The starting design is an 84-residue minibinder that lays two helices against an Rrf2 family transcriptional regulator from Clostridia.

Target sequence: MFRISTKGSYGLRAVLDIAKNSRGKPVPLKDIAERQEISEGYLEQLLTVLRRAGIVKSIRGQSGGFILAKKPQDISVGEIIRVLEGPIAPMDCVEDGTYPSCDNINQCVLRLVWLRLKERIEEAVDTITIEDLCSEAGQKQQGKKDQ

Starting binder: GKDPVEEAEELIRRFRYFLRMLARLYKMLGGYDEFKEELREIVDELFEAFMRILRRLLGPDSPEMRRFERELREIMREFEEAIR

Computed backbone of the complex, before any changes:
Amino acid sequence: MFRISTKGSYGLRAVLDIAKNSRGKPVPLKDIAERQEISEGYLEQLLTVLRRAGIVKSIRGQSGGFILAKKPQDISVGEIIRVLEGPIAPMDCVEDGTYPSCDNINQCVLRLVWLRLKERIEEAVDTITIEDLCSEAGQKQQGKKDQ
Amino acid sequence: GKDPVEEAEELIRRFRYFLRMLARLYKMLGGYDEFKEELREIVDELFEAFMRILRRLLGPDSPEMRRFERELREIMREFEEAIR
């Protein structure tokens, strides 16, 4: 079932924070947690999932932290949603055990509606990239999330 | 099958849930304006499809149809407020 929760929100904010603050060096987990107001333990869980999915990399050592695993323009919002929230699939809207049969024409029509909707949502979120979101917030990078 | 009113109630629950998830997605993206218009188009399409299905289930002039139409329209208003 299609789901958006704080997990996706915090994960996206973490990826954006890394994109904006990397400046050629790894971004420490503690700094992300402070700027985004996310607990370090929860953020570590999110970054572990994102690392395993190939969205971020961890750099070990005293000057370690996180970097993006690929360019911001190559990381889509849809990719992040699928990693953190699961499939973008509204079709299990009938999941409470009522959908084993397709002998009702209204249910068949409804499924086609859900399928079209899934396609439209996927197209939208798969064309929005981390670069796009960083550009929208460009003024913040110049001066002032440090505030 | 199922009782038409029970099917209609399930459609309303799914419509409400899905619109809430779309509003959360919009907010997750920081209120990205280009996505806002896409969401409105998606939601309008879904609304019209659900209205057609409800009319078939309940009849276009039944008291139940009027009740469920009111519920759908209230959910639409909640969505618009959530992405305002």

Binder helix 1 runs from target L110 and W114, past the target's N-terminal residues, to a hydrophobic patch around target L12, V77 and I81. Helix 2 follows the target helix bearing R116 and R120, meeting those arginines with glutamates.

All structures and binding changes here are computed, with none measured. Each variant is compared with the reference, meaning the best design so far. Target residues are labelled as such, and all others are the binder's.

## Variant 1: positions 18 and 24

F18I with R24K is predicted to strengthen binding. F18 lies against target F2, P90 and W114, whereas the smaller, branched isoleucine touches target P90 and L117. K24 still rests on target I4 but lacks the arginine's hydrogen bond to its backbone. Elsewhere, the G30 backbone gains a hydrogen bond to target K140. Isoleucine may fit this nonpolar site better, though neither substitution is tested alone. Both enter the reference.

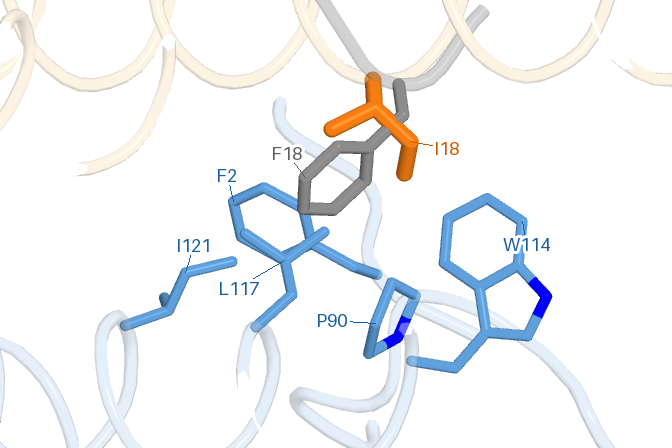
F18I, with the old side chain in gray, the new one in orange, and target F2, P90, W114, L117 and I121 in blue. These views use one predicted model apiece and draw its polar contacts as dashes; the text counts only contacts that most of the models share.

## Variant 2: positions 18 and 56

With I18T and R56K, predicted binding is reduced. Threonine gives up the packing against target P90 and only grazes target W114 and L117, plausibly because it is too small and polar for these surroundings. K56 also loses the arginine's marginal contact with target N106 and V109. Neither substitution is kept.

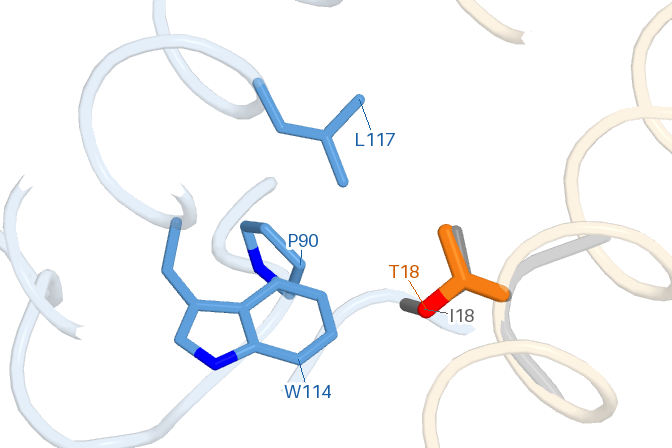
I18T beside target P90, W114 and L117.

## Variant 3: positions 28 and 45

The modelled interface deteriorates sharply with M28W and E45I. Tryptophan retains the methionine's neighbours, target G8, S9, L12 and I81, and adds target I4, although its rigid ring could be harder to accommodate. The more obvious loss is at position 45, where isoleucine cannot replace the salt bridges to target R116 and R120. The reference stands.

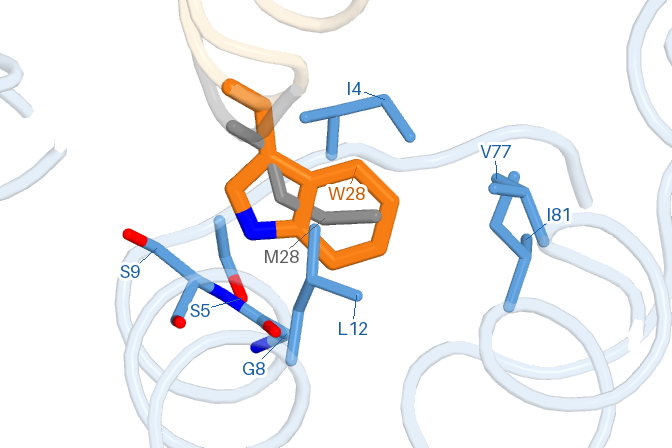
M28W among target I4, G8, S9, L12 and I81.

## Variant 4: positions 14 and 35

R14L plus F35M is predicted to weaken binding greatly. The long R14 side chain spans target M1, M91 and W114, while leucine touches target L110 instead, and I18 loses target P90. M35 keeps the phenylalanine's partners, target A124 and I128, so position 14 looks the likelier cause. Both are discarded.

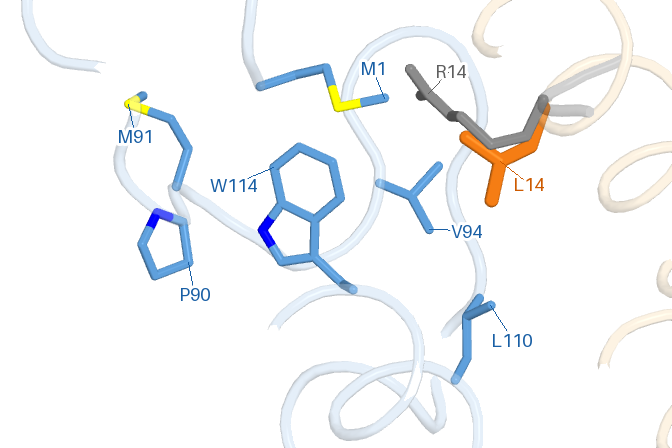
R14L with target M1, P90, M91, L110 and W114.

## Variant 5: positions 29 and 42

A binder carrying L29F and I42Y is much less likely to bind, by the model. F29 adds target V125 and I128 to the leucine's contacts with target V77 and L133, and Y42 extends beyond target R120 to target R116 and L117. Meanwhile I18, L22 and Y32 each lose a packing partner. The larger rings may gain local contact at the expense of the overall fit, and the pair is dropped.

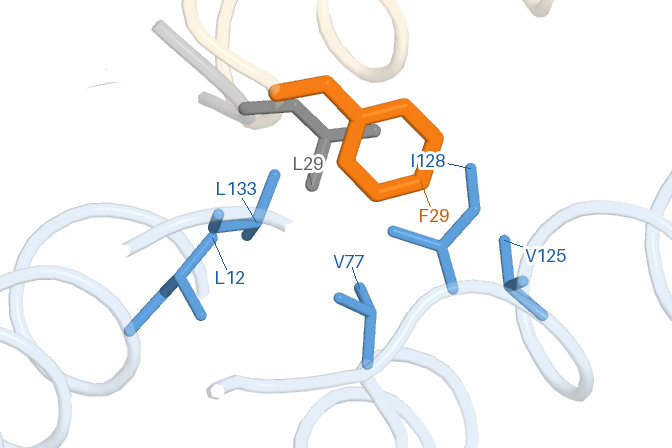
L29F near target V77, V125, I128 and L133.

## Variant 6: positions 14 and 22

R14E and L22A together are predicted to impair binding severely. Neither new residue holds a stable contact: glutamate leaves target M1, M91 and W114, and alanine falls short of target F2 and I121, which the leucine reaches. Helix 1 loses packing at both sites, so the cost cannot be assigned to either one. The reference is retained.

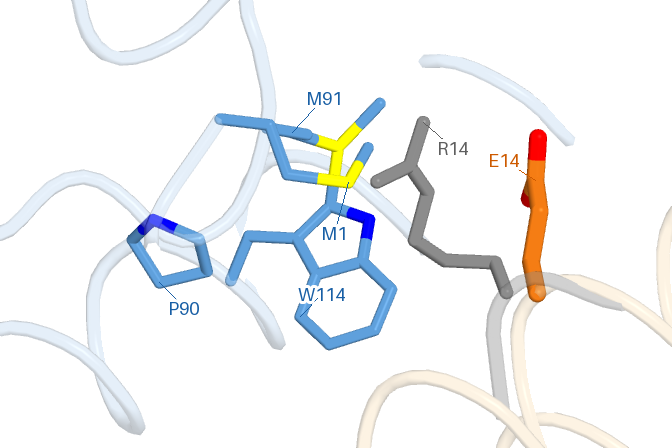
R14E alongside target M1, P90, M91 and W114.

## Variant 7: positions 35 and 50

With F35L and F50L, the modelled interface improves. L35 keeps target I128 but lets go of target A124. F50 rests against target V113 and W114, while L50 only brushes target L110 and W114. These thinner contacts do not explain the gain, although smaller side chains might let helix 2 settle more comfortably. Both substitutions join F18I and R24K in the reference.

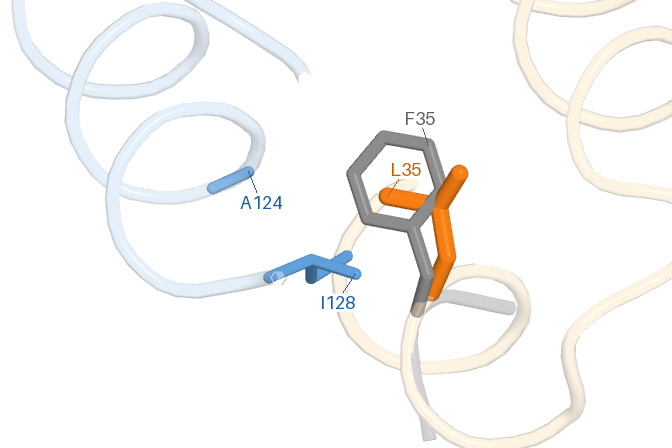
F35L next to target A124 and I128.

## Variant 8: positions 14 and 21

Combining R14Q with M21Q reduces predicted binding. Q14 still touches target M91 and W114, but loses target M1 and the hydrogen bond that R14 makes to the target P90 backbone in the current reference. Q21 stays against target F2 and R3, exchanging packing on target I4 for a hydrogen bond to its backbone. Neither is carried forward.

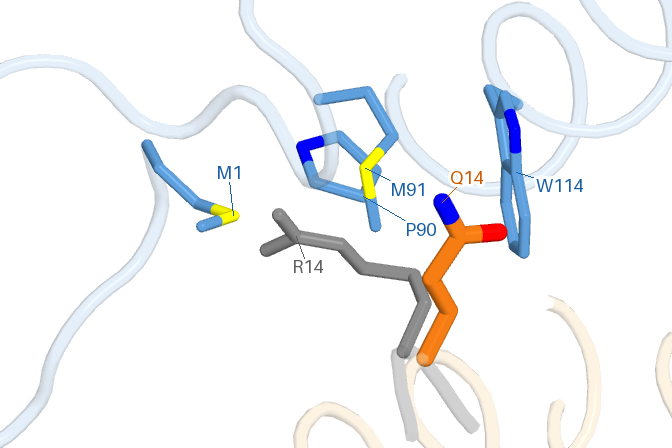
R14Q and nearby target M1, P90, M91 and W114.

## Variant 9: positions 21 and 44

M21Q with D44A leaves predicted binding essentially unchanged. Q21 makes the same exchange at target I4, and position 44 has no lasting target contact as either aspartate or alanine. Glutamine therefore seems tolerated beside the target's N-terminal backbone, which points to R14Q as the liability in variant 8. The reference stays.

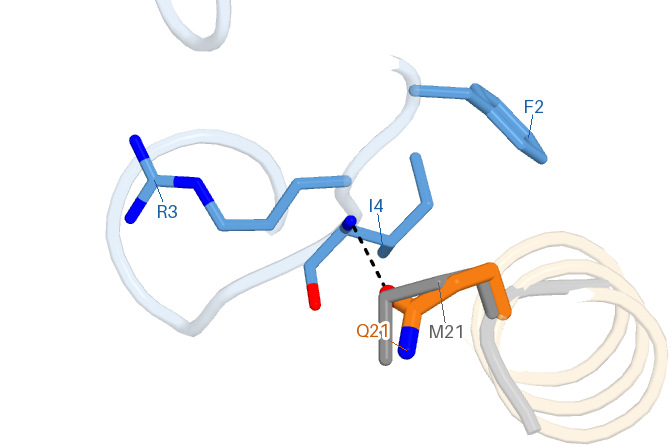
M21Q against target F2, R3 and I4.

## Variant 10: positions 24 and 32

K24E and Y32H are predicted to weaken binding. Position 24 reverses charge while remaining on target I4. Histidine keeps target I128 and hydrogen-bonds to target E136, but loses the tyrosine's contact with target L133. The new polar bond may not repay the lost hydrophobic packing, though the charge reversal could also contribute. Both are set aside.

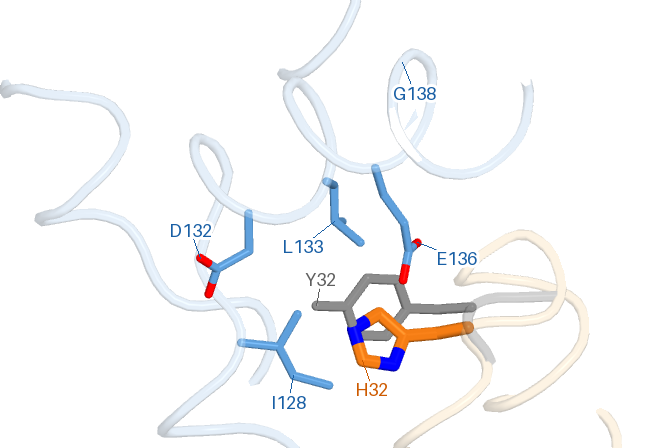
Y32H with target I128, D132, L133 and E136.

## Variant 11: positions 14 and 21

The modelled interface deteriorates with R14A and M21S. Of the arginine's partners, alanine retains only target W114. Serine touches target F2 and hydrogen-bonds to its backbone, but no longer reaches target R3 or I4. Shortening both side chains probably leaves too little of the target's N-terminal region covered, and the reference holds.

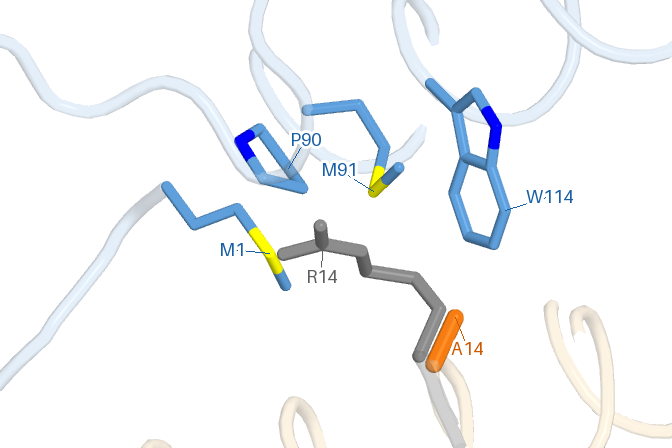
R14A facing target M1, P90, M91 and W114.

## Variant 12: positions 11 and 38

Predicted binding is about the same after L11P and E38I. Proline keeps the leucine's contact with target L110, though it is generally a risky residue in a helix. I38 removes a negative charge near target E123 but only skims target R120 and A124, where glutamate packs against the latter. Small gains and losses may cancel, and neither substitution is adopted.

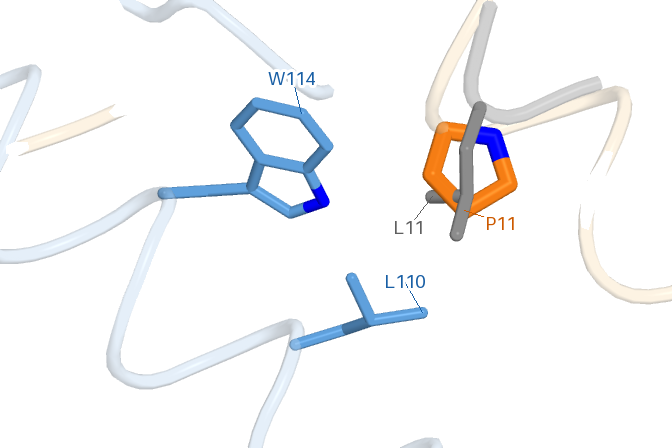
L11P near target L110 and W114.

## Variant 13: positions 42 and 56

I42V with R56A makes the design less likely to bind, by the model. Valine still meets target R120, with one carbon fewer to offer its aliphatic stem. Alanine removes the hydrogen bond that R56 now makes to target N106. Either loss could matter, and the pair is not kept.

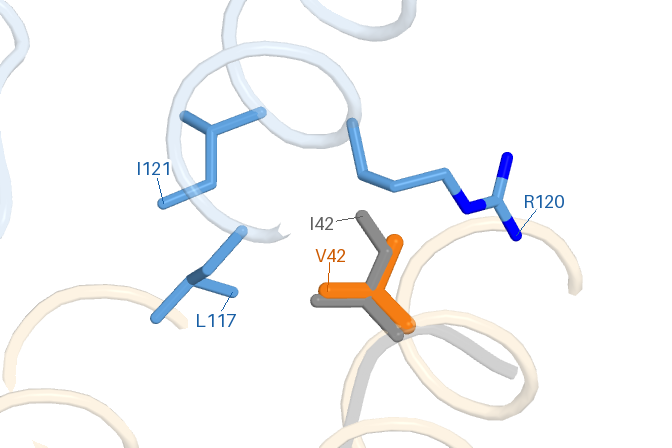
I42V beside target L117, R120 and I121.

## Variant 14: positions 25 and 45

L25Y plus E45I is predicted to impair binding drastically. The model cannot place this binder reliably, so there are no new contacts to interpret. In the reference, which stays, L25 sits against target I4 and V125, where a bulky, hydroxyl-bearing ring may not fit. E45I again removes the partner of target R116 and R120. Both variants containing it fare very poorly, although neither isolates it.

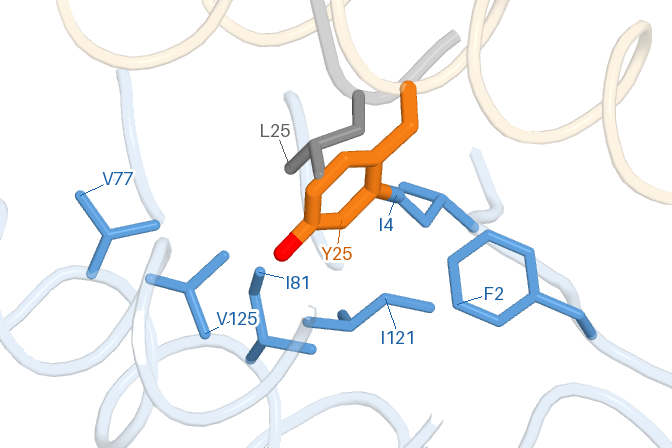
L25Y with target F2, I4, V77, I81, I121 and V125.

## Variant 15: positions 14 and 56

R14F and R56V produce no appreciable change in predicted binding. Phenylalanine loses target M1 and the backbone hydrogen bond, but covers target P90, M91, W114 and L117. Valine gives up the bond to target N106. Position 14 apparently needs broad coverage of this patch more than positive charge, though a gain there could be masking a loss at position 56. The reference keeps both arginines.

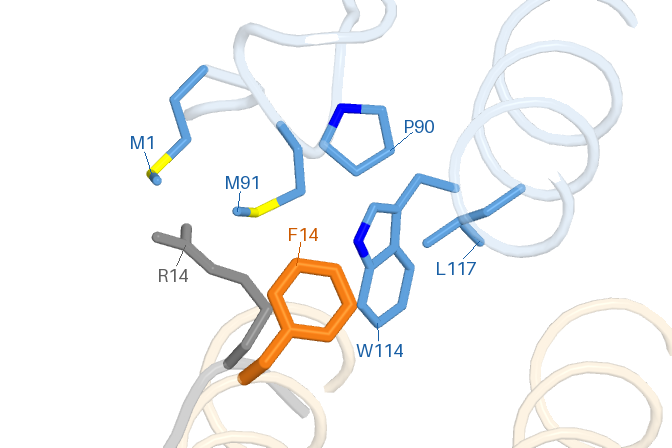
R14F among target M1, P90, M91, W114 and L117.

## Variant 16: positions 32 and 42

With Y32R and I42K, predicted binding is greatly reduced. R32 keeps target I128 and forms a salt bridge with target E136 but, like histidine, loses target L133. K42 still lies against target R120, bringing like charges together, and the salt bridge from E41 to that arginine disappears. Repulsion and lost packing are both plausible causes, and neither substitution survives.

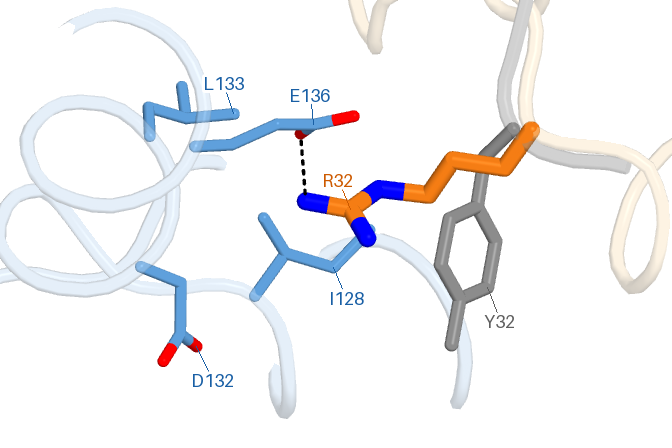
Y32R, with the old binder laid onto the new pose, near target I128, D132, L133 and E136.

## Variant 17: positions 18 and 35

I18V together with L35K is predicted to weaken binding. Valine holds target P90 but loses target W114 and L117, suggesting, as threonine did, that position 18 needs more reach. K35 stays on target I128 and adds a hydrogen bond to target T127, while L25, M28 and L29 each lose a hydrophobic partner. Either substitution could be responsible, and both are dropped.

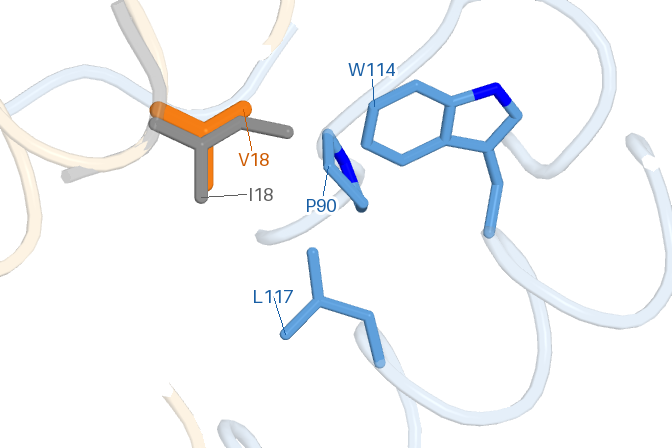
I18V next to target P90, W114 and L117.

## The final design and what the target wants

The best design is variant 7, which carries F18I, R24K, F35L and F50L and is predicted to bind far better than the start.

Final binder: GKDPVEEAEELIRRFRYILRMLAKLYKMLGGYDELKEELREIVDELFEALMRILRRLLGPDSPEMRRFERELREIMREFEEAIR

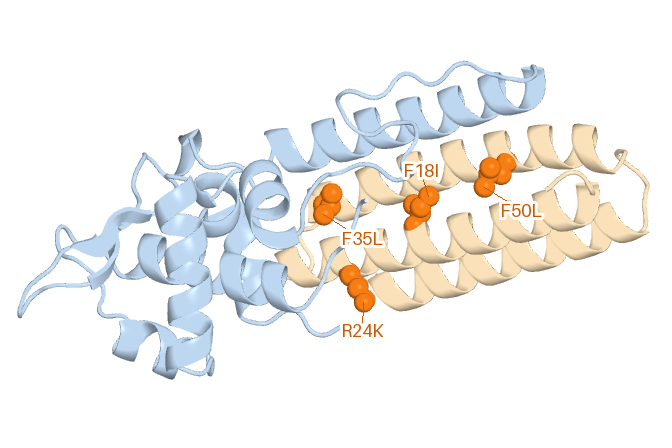
The whole final complex, with the target in pale blue, the binder in pale orange, and side chains that differ from the start as orange spheres.

On helix 1, the predictions favor medium-sized hydrophobic side chains: I18 against target P90, W114 and L117, followed by L22, L25, M28 and L29 along the surface from target F2 to target L133. Position 14 does best with arginine or phenylalanine spanning target P90, M91 and W114, and position 21 accepts methionine or glutamine. In the loop, tyrosine is favored at position 32, against target I128 and L133.

On helix 2, they favor leucines at positions 35 and 50, with E41, I42 and E45 around target R120 and E45 also pairing with target R116. Positions 11, 38 and 44 appear more forgiving.

Because the substitutions come in pairs, these individual preferences remain inferences. With that caution, the predictions argue against larger aromatics at positions 25, 28, 29 and 42, shorter side chains at 14, 18 and 22, positive charge at 42, and loss of the acid at 45.